Engineer: The target is the small ribosomal subunit protein bS20 from Chlamydiia: MATKKDGKKAKRPTADKRMIQNEKRRVQNKNFRSKVKTAIKAFDKAAKETNTESVQSTLSAAHALLDKAAKRGIFKLNKTRRTKSRLALRAAAIKA

The starting design is an 81-residue minibinder: DEDEEKEIKIKKLLIIVIIGIKVVKELAEKQGNERILELVKLLEEEVKDTISDDDKEDNIIFLKEAIEIIIDLIKILIKNQ

A model of the two together, with the target as the first chain:
Amino acid sequence: MATKKDGKKAKRPTADKRMIQNEKRRVQNKNFRSKVKTAIKAFDKAAKETNTESVQSTLSAAHALLDKAAKRGIFKLNKTRRTKSRLALRAAAIKA
Amino acid sequence: DEDEEKEIKIKKLLIIVIIGIKVVKELAEKQGNERILELVKLLEEEVKDTISDDDKEDNIIFLKEAIEIIIDLIKILIKNQ
């Protein structure tokens, strides 16, 4: 056996690799926040136009993104739950 | 001081919301409007959830939205008399 296992099995990322992973995570989180804002804006537009079909589709898209953002720790759980409830209430009021 | 003003505003808005919910329930029940009854029950649950939340500014925003929904529902119910 000519070589140590440790040289081929890096047990910790180098400082540069860790910095790259941190930056990738930061950009992904920014992208998720932007996707959530866009989905909520699409819902707001559908609600103002009273387009029931678009309201339901945009509601579902916003709910899915909010759940994913909360699961990733980007949004706090309580604010996520409240935002989803508010959107659902607005959608239900349009149907009434 | 600023928190005290928000607490007073929340209490005032909450009283209006509670009274509005009762009015909507009574009108919708007499008309047999099950859709509005279901909606107002969901609104009531969200109002209860908001009371337990310490984010006072967010509570004020929501309670104002709840009042707008209540007014719209009352208009529908009065129009259908």

How does it sit on the target?

Analyst: It has no reliable placement. Every structure and binding effect here, however plausible, is computed rather than measured.

Engineer: With binder glutamate 46 to leucine and glutamate 65 to aspartate, is it predicted to become less sticky?

Analyst: No, stickier, and both changes stay. A defined pose appears, with Leu46 on the binder's second helix against target Arg82, Ser85, Arg86 and Leu89. Asp65, on its third helix, forms salt bridges with target Arg86 and Arg90, despite lying near the target's negative Asp44. Arginine offers both a greasy stem and a charged tip, so either change could help.

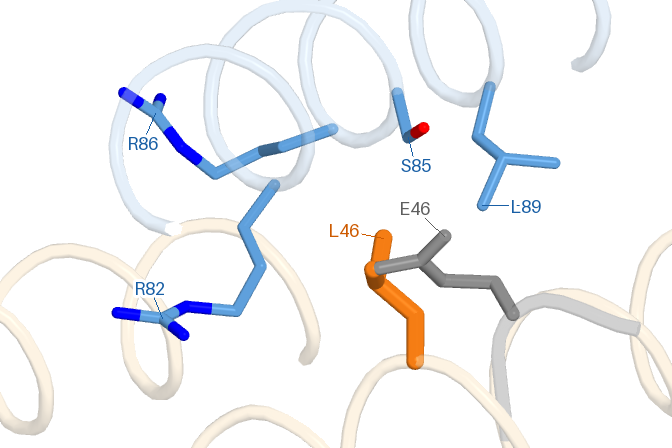
Glutamate 46 to leucine beside target Arg82, Ser85, Arg86 and Leu89, with the old side chain gray, the new orange and target residues blue. Throughout, dashed lines are the polar contacts of just the one model drawn; only those that persist from model to model count as bonds in the text.

Engineer: Quick check on aspartate 65 to alanine with leucine 73 to alanine: gain, loss, or wash?

Analyst: A large predicted loss, with no dependable pose. The binder gives up Asp65's salt bridges and Leu73's packing on target Ala93, and either could matter.

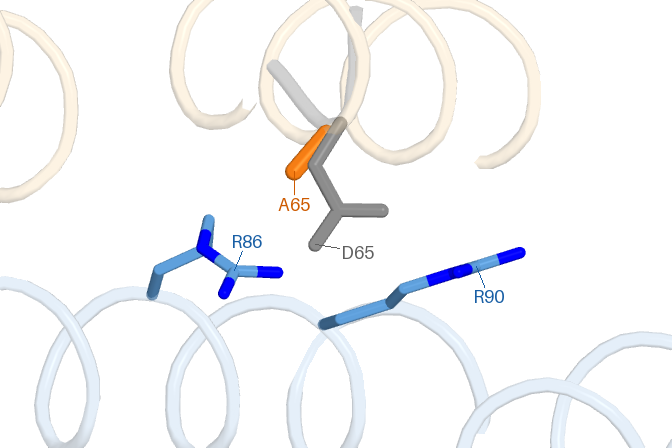
Aspartate 65 to alanine, overlaid on the earlier pose, with target Arg86 and Arg90.

Engineer: Do lysine 41 to serine, aspartate 58 to glutamate and aspartate 72 to leucine leave affinity intact?

Analyst: Predicted affinity actually increases, making this the best design so far. The longer Glu58 keeps the salt bridge to target Arg82, which binder Asp49 now also lies against. Leu72 brushes target Ala93 as well as Ile94, a nonpolar patch that plausibly prefers leucine to an acid. Position 41 makes no lasting contact either way.

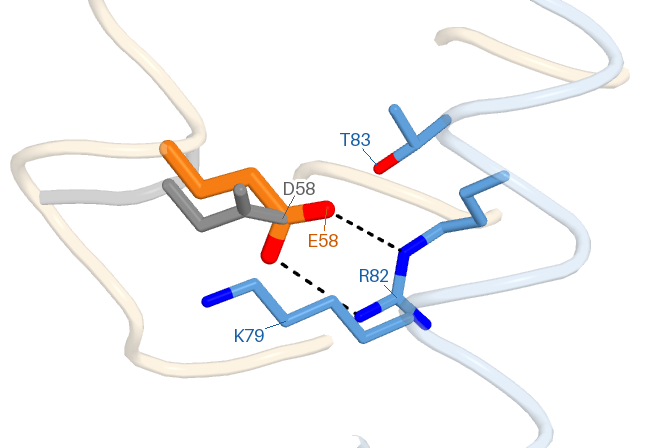
Aspartate 58 to glutamate, with target Lys79, Arg82 and Thr83.

Engineer: With leucine 42 to valine and leucine 73 to asparagine, is the binder less sticky?

Analyst: Yes, much less in the prediction. Valine still meets target Leu89, but Asn73 only grazes target Ala93, and binder Asp49 stops packing on target Arg82. A polar amide probably replaces leucine poorly, though this step doesn't isolate it.

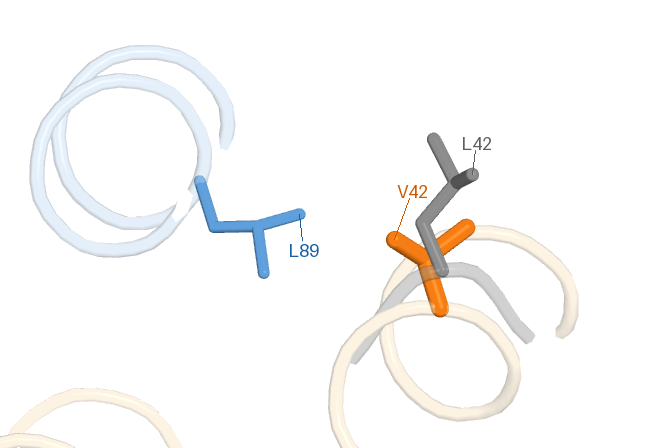
Leucine 42 to valine, with target Leu89.

Engineer: Aspartate 49 to serine, aspartate 65 to histidine and glutamate 68 to arginine: gain, loss, or wash?

Analyst: A heavy computed loss, and the placement becomes uncertain. Asp49 pairs with target Arg81, Asp65 pairs with target Arg86 and Arg90, and Glu68 rests on that same Arg90. Removing three acids while adding positive charge likely suits this basic surface badly.

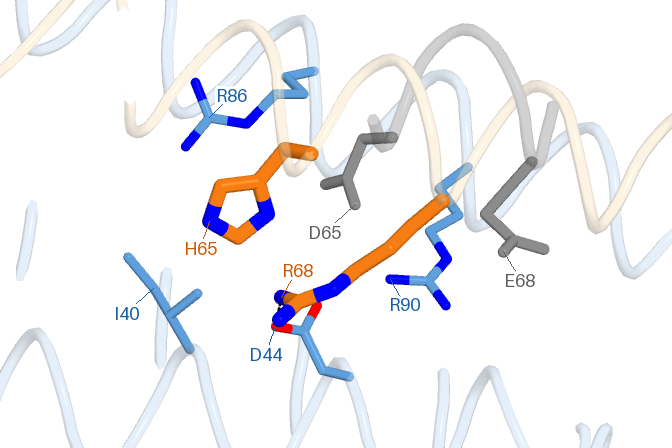
Aspartate 65 to histidine and glutamate 68 to arginine, with target Ile40, Asp44, Arg86 and Arg90.

Engineer: Does affinity survive leucine 43 to isoleucine, aspartate 65 to proline and glutamate 68 to aspartate?

Analyst: No, predicted affinity drops sharply, with no clear pose. Proline cannot replace Asp65's salt bridges and may distort the third helix. The other changes could disturb Leu43's packing on target Leu89 and Glu68's on target Arg90.

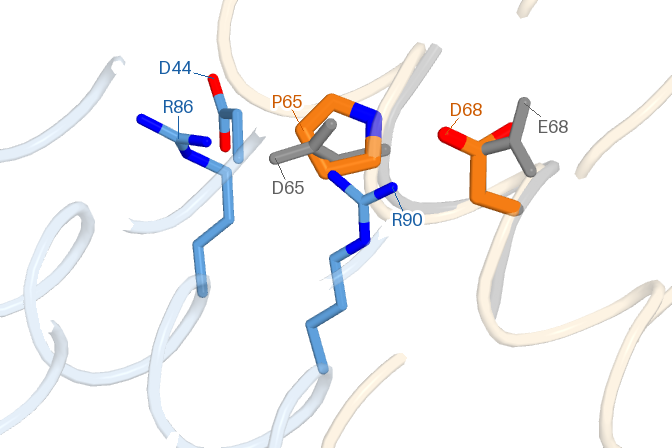
Aspartate 65 to proline and glutamate 68 to aspartate, overlaid on the earlier pose, with target Asp44, Arg86 and Arg90.

Engineer: Do isoleucine 61 to glutamine, aspartate 65 to asparagine and leucine 72 to methionine make it less sticky?

Analyst: Yes, as modelled. Gln61 loses a light touch on target Arg86, and neutral Asn65 merely skims target Arg90. Met72 packs more fully on target Ala93 and Ile94, and some contacts form elsewhere, but packing around target Arg82 thins. The missing salt bridges at 65 may outweigh the gains.

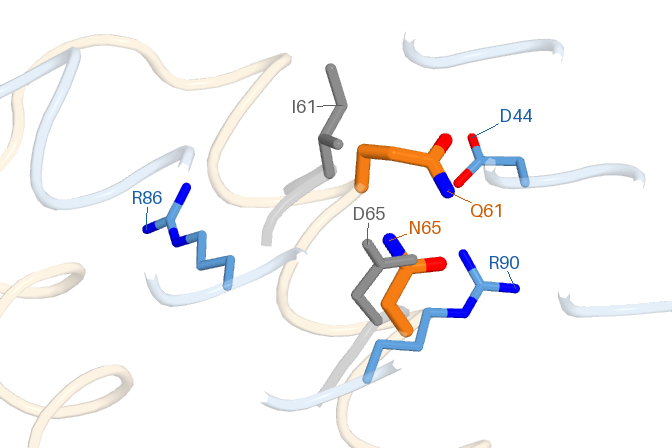
Aspartate 65 to asparagine and isoleucine 61 to glutamine, with target Asp44, Arg86 and Arg90.

Engineer: Gain, loss, or wash for glutamate 58 to glutamine, isoleucine 61 to alanine and isoleucine 76 to arginine?

Analyst: A predicted loss. Gln58 trades the salt bridge with target Arg82 for glancing contacts, although binder Asp49 picks up that pairing. Ala61 doesn't reach target Arg86, while Arg76 lies on target Ala96 as isoleucine does. Neutralizing position 58 is one plausible cause.

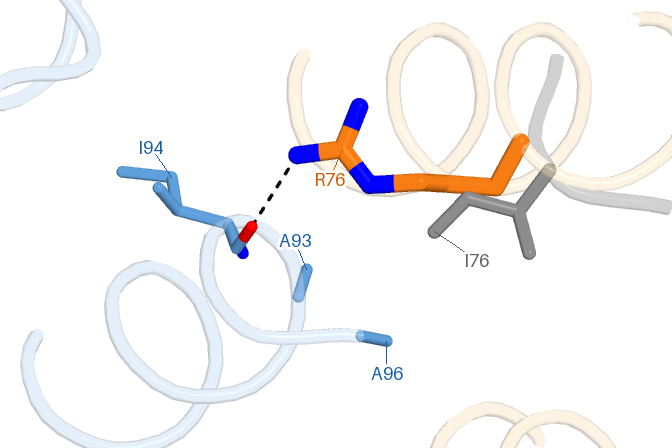
Isoleucine 76 to arginine, with target Ala93, Ile94 and Ala96.

Engineer: Is affinity intact after leucine 46 to methionine, aspartate 53 to glutamate and glutamate 68 to aspartate?

Analyst: No, computed affinity falls. Target Arg82 loses its salt bridges to binder positions 53 and 58, and its packing with 46, 49 and 50. Met46 reaches target Leu89, Glu53 hydrogen-bonds to target Asn78 and Asp68 pairs with target Arg90, apparently without compensating.

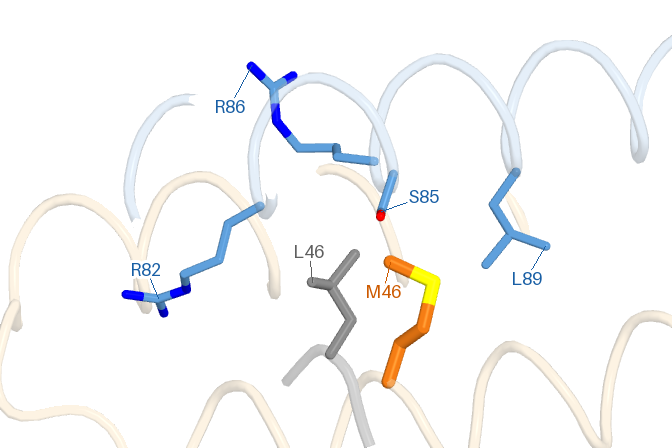
Leucine 46 to methionine, with target Arg82, Ser85, Arg86 and Leu89.

Engineer: With threonine 50 to glycine, phenylalanine 62 to isoleucine and isoleucine 69 to arginine, is it less sticky?

Analyst: Yes, far less by prediction, with no settled pose. In the best design so far, Thr50 meets target Arg82, Phe62 meets target Arg86, and Ile69 meets target Leu89 and Arg90. Arginine at 69 could be repelled there, and glycine may loosen the second helix.

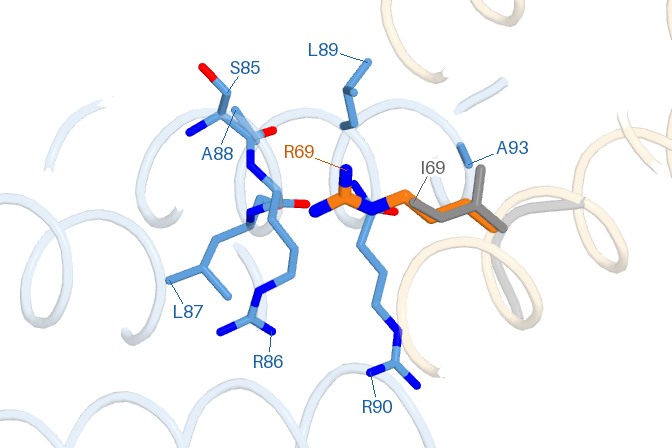
Isoleucine 69 to arginine, overlaid on the earlier pose, with target residues including Arg86, Leu89, Arg90 and Ala93.

Engineer: Quick check on aspartate 49 to alanine, glutamate 58 to tyrosine and isoleucine 69 to leucine: gain, loss, or wash?

Analyst: A large modelled loss. Tyr58 packs on target Lys79 and hydrogen-bonds to target Thr83, but the replaced acids' bridges to target Arg81 and Arg82 vanish. Leu69 keeps only target Leu89, and binder Leu73 and Ile76 lose their packing. New contacts elsewhere seem insufficient.

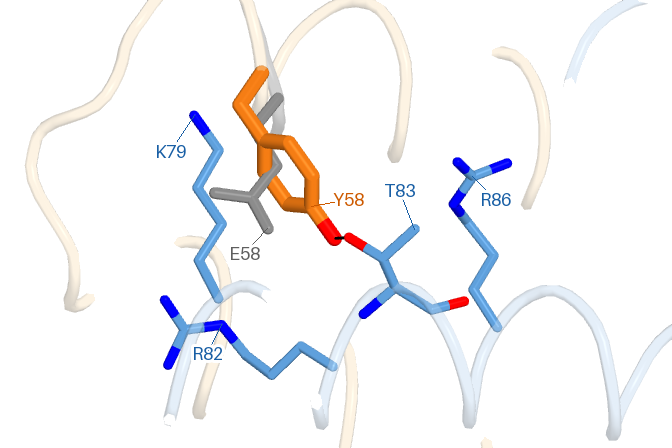
Glutamate 58 to tyrosine, with target Lys79, Arg82, Thr83 and Arg86.

Engineer: Does isoleucine 76 to alanine leave affinity intact?

Analyst: Predicted affinity rises, so the change is kept. Both side chains rest on target Ala96, so the contacts don't explain the gain.

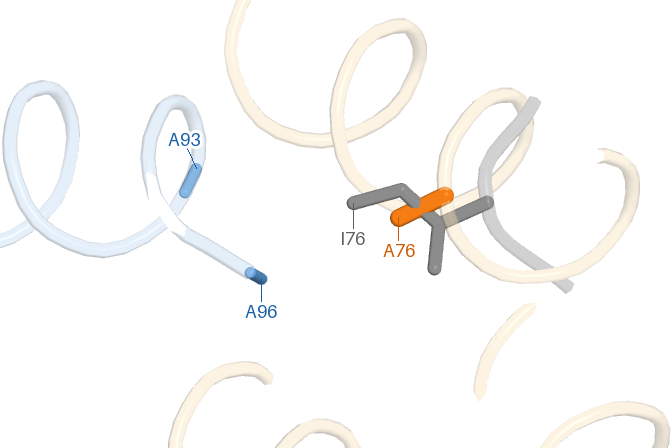
Isoleucine 76 to alanine, with target Ala93 and Ala96.

Engineer: Is it less sticky with aspartate 49 to serine, glutamate 58 to arginine and leucine 73 to valine?

Analyst: Yes, expected binding is far weaker, and the pose is unreliable. The acids pairing with target Arg81 and Arg82 are replaced, one by a potentially repelling charge. Valine may also be too short to take over leucine's contact with target Ala93.

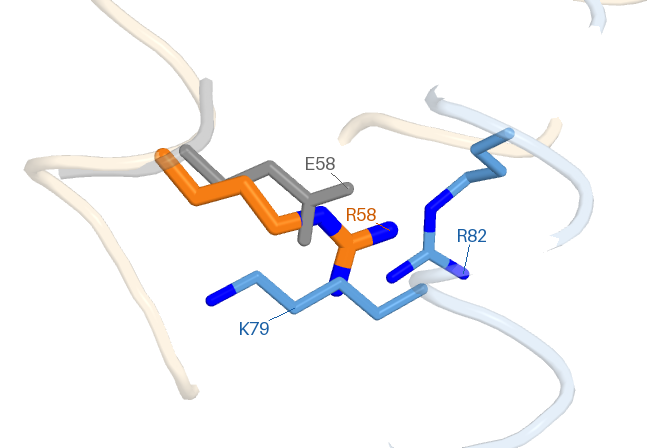
Glutamate 58 to arginine, overlaid on the earlier pose, with target Lys79 and Arg82.

Engineer: Isoleucine 10 to alanine, aspartate 53 to serine and phenylalanine 62 to threonine: gain, loss, or wash?

Analyst: A predicted gain, and all three carry forward. Ser53, in a binder loop, gives up a salt bridge to target Arg82, and binder Thr50 loses its packing there. However, binder Asp55 now pairs with target Lys79. Thr62 keeps phenylalanine's contact with target Arg86, joined by binder Ile61. Position 10 stays off the interface, and no single change can take the credit.

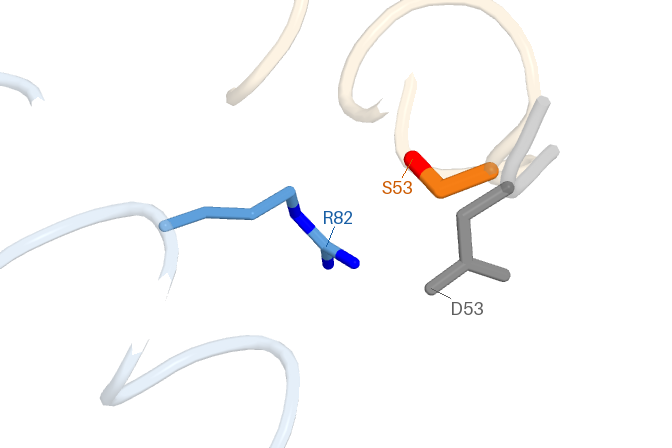
Aspartate 53 to serine, with target Arg82.

Engineer: Does arginine 35 to histidine preserve affinity?

Analyst: Yes, computed affinity is about the same, and the change isn't kept. A faint contact with target Ala92 disappears, as does binder Asp55's bridge to target Lys79, suggesting neither is essential.

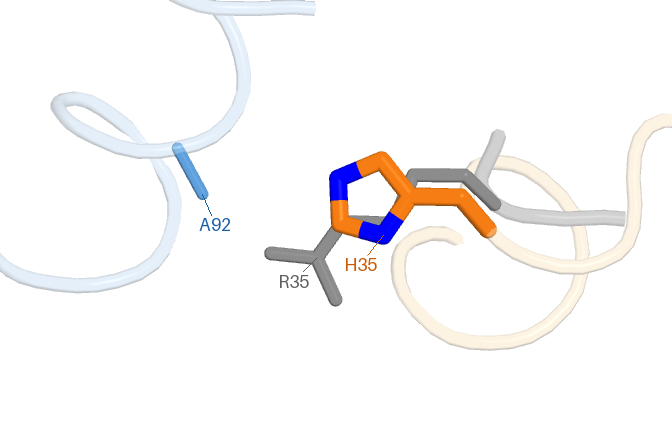
Arginine 35 to histidine, with target Ala92.

Engineer: With leucine 42 to lysine and glutamate 68 to isoleucine, does the binder become less sticky?

Analyst: No, it is predicted to be stickier, and both stay. Lys42 still packs on target Leu89, presumably through its long carbon chain. Ile68 sits against target Arg90, which glutamate only brushes by this stage, and binder Asp65 is no longer close to target Asp44. Better packing and less repulsion may both contribute.

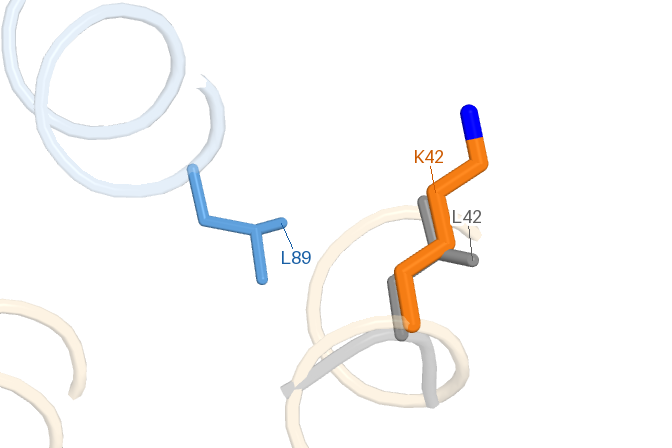
Leucine 42 to lysine, with target Leu89.

Engineer: Which design is best overall?

Analyst: That one, predicted to be far better than the start, with a confidently modelled interface: DEDEEKEIKAKKLLIIVIIGIKVVKELAEKQGNERILELVSKLEELVKDTISSDDKEENIITLKDAIIIIILLIKALIKNQ

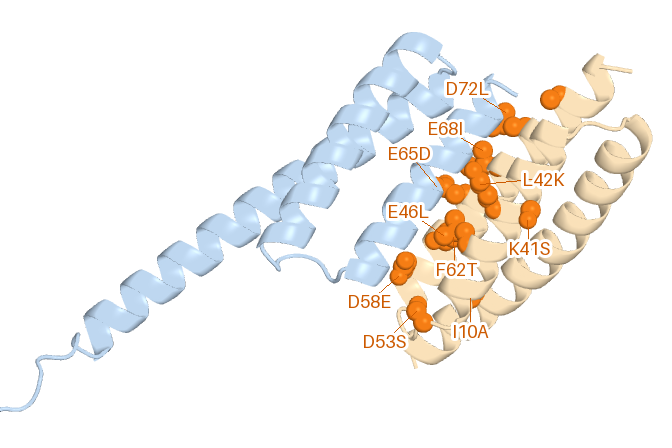
The final complex, with the target pale blue, the binder pale orange and side chains that differ from the start as orange spheres.

Engineer: What does this target want from a binder?

Analyst: The predictions favor two helices that match the target's arginines with acids: binder Asp49 for Arg81, Glu58 for Arg82, and Asp65 for Arg86 and Arg90. Binder Leu46, Ile61, Thr62 and Ile68 add packing along that arginine-rich stretch.

They also favor mostly nonpolar cover from target Leu89 to Ala96, supplied by binder Leu39, Leu43, Ile69, Leu72, Leu73 and a small Ala76, with lysine acceptable at 42.

They disfavor removing the acids at binder positions 49, 58 and 65, placing arginine at 58, 68 or 69, shrinking Leu73 or making it polar, and putting proline or glycine in the contacting helices. Each of those warnings is an inference from changes made in combination.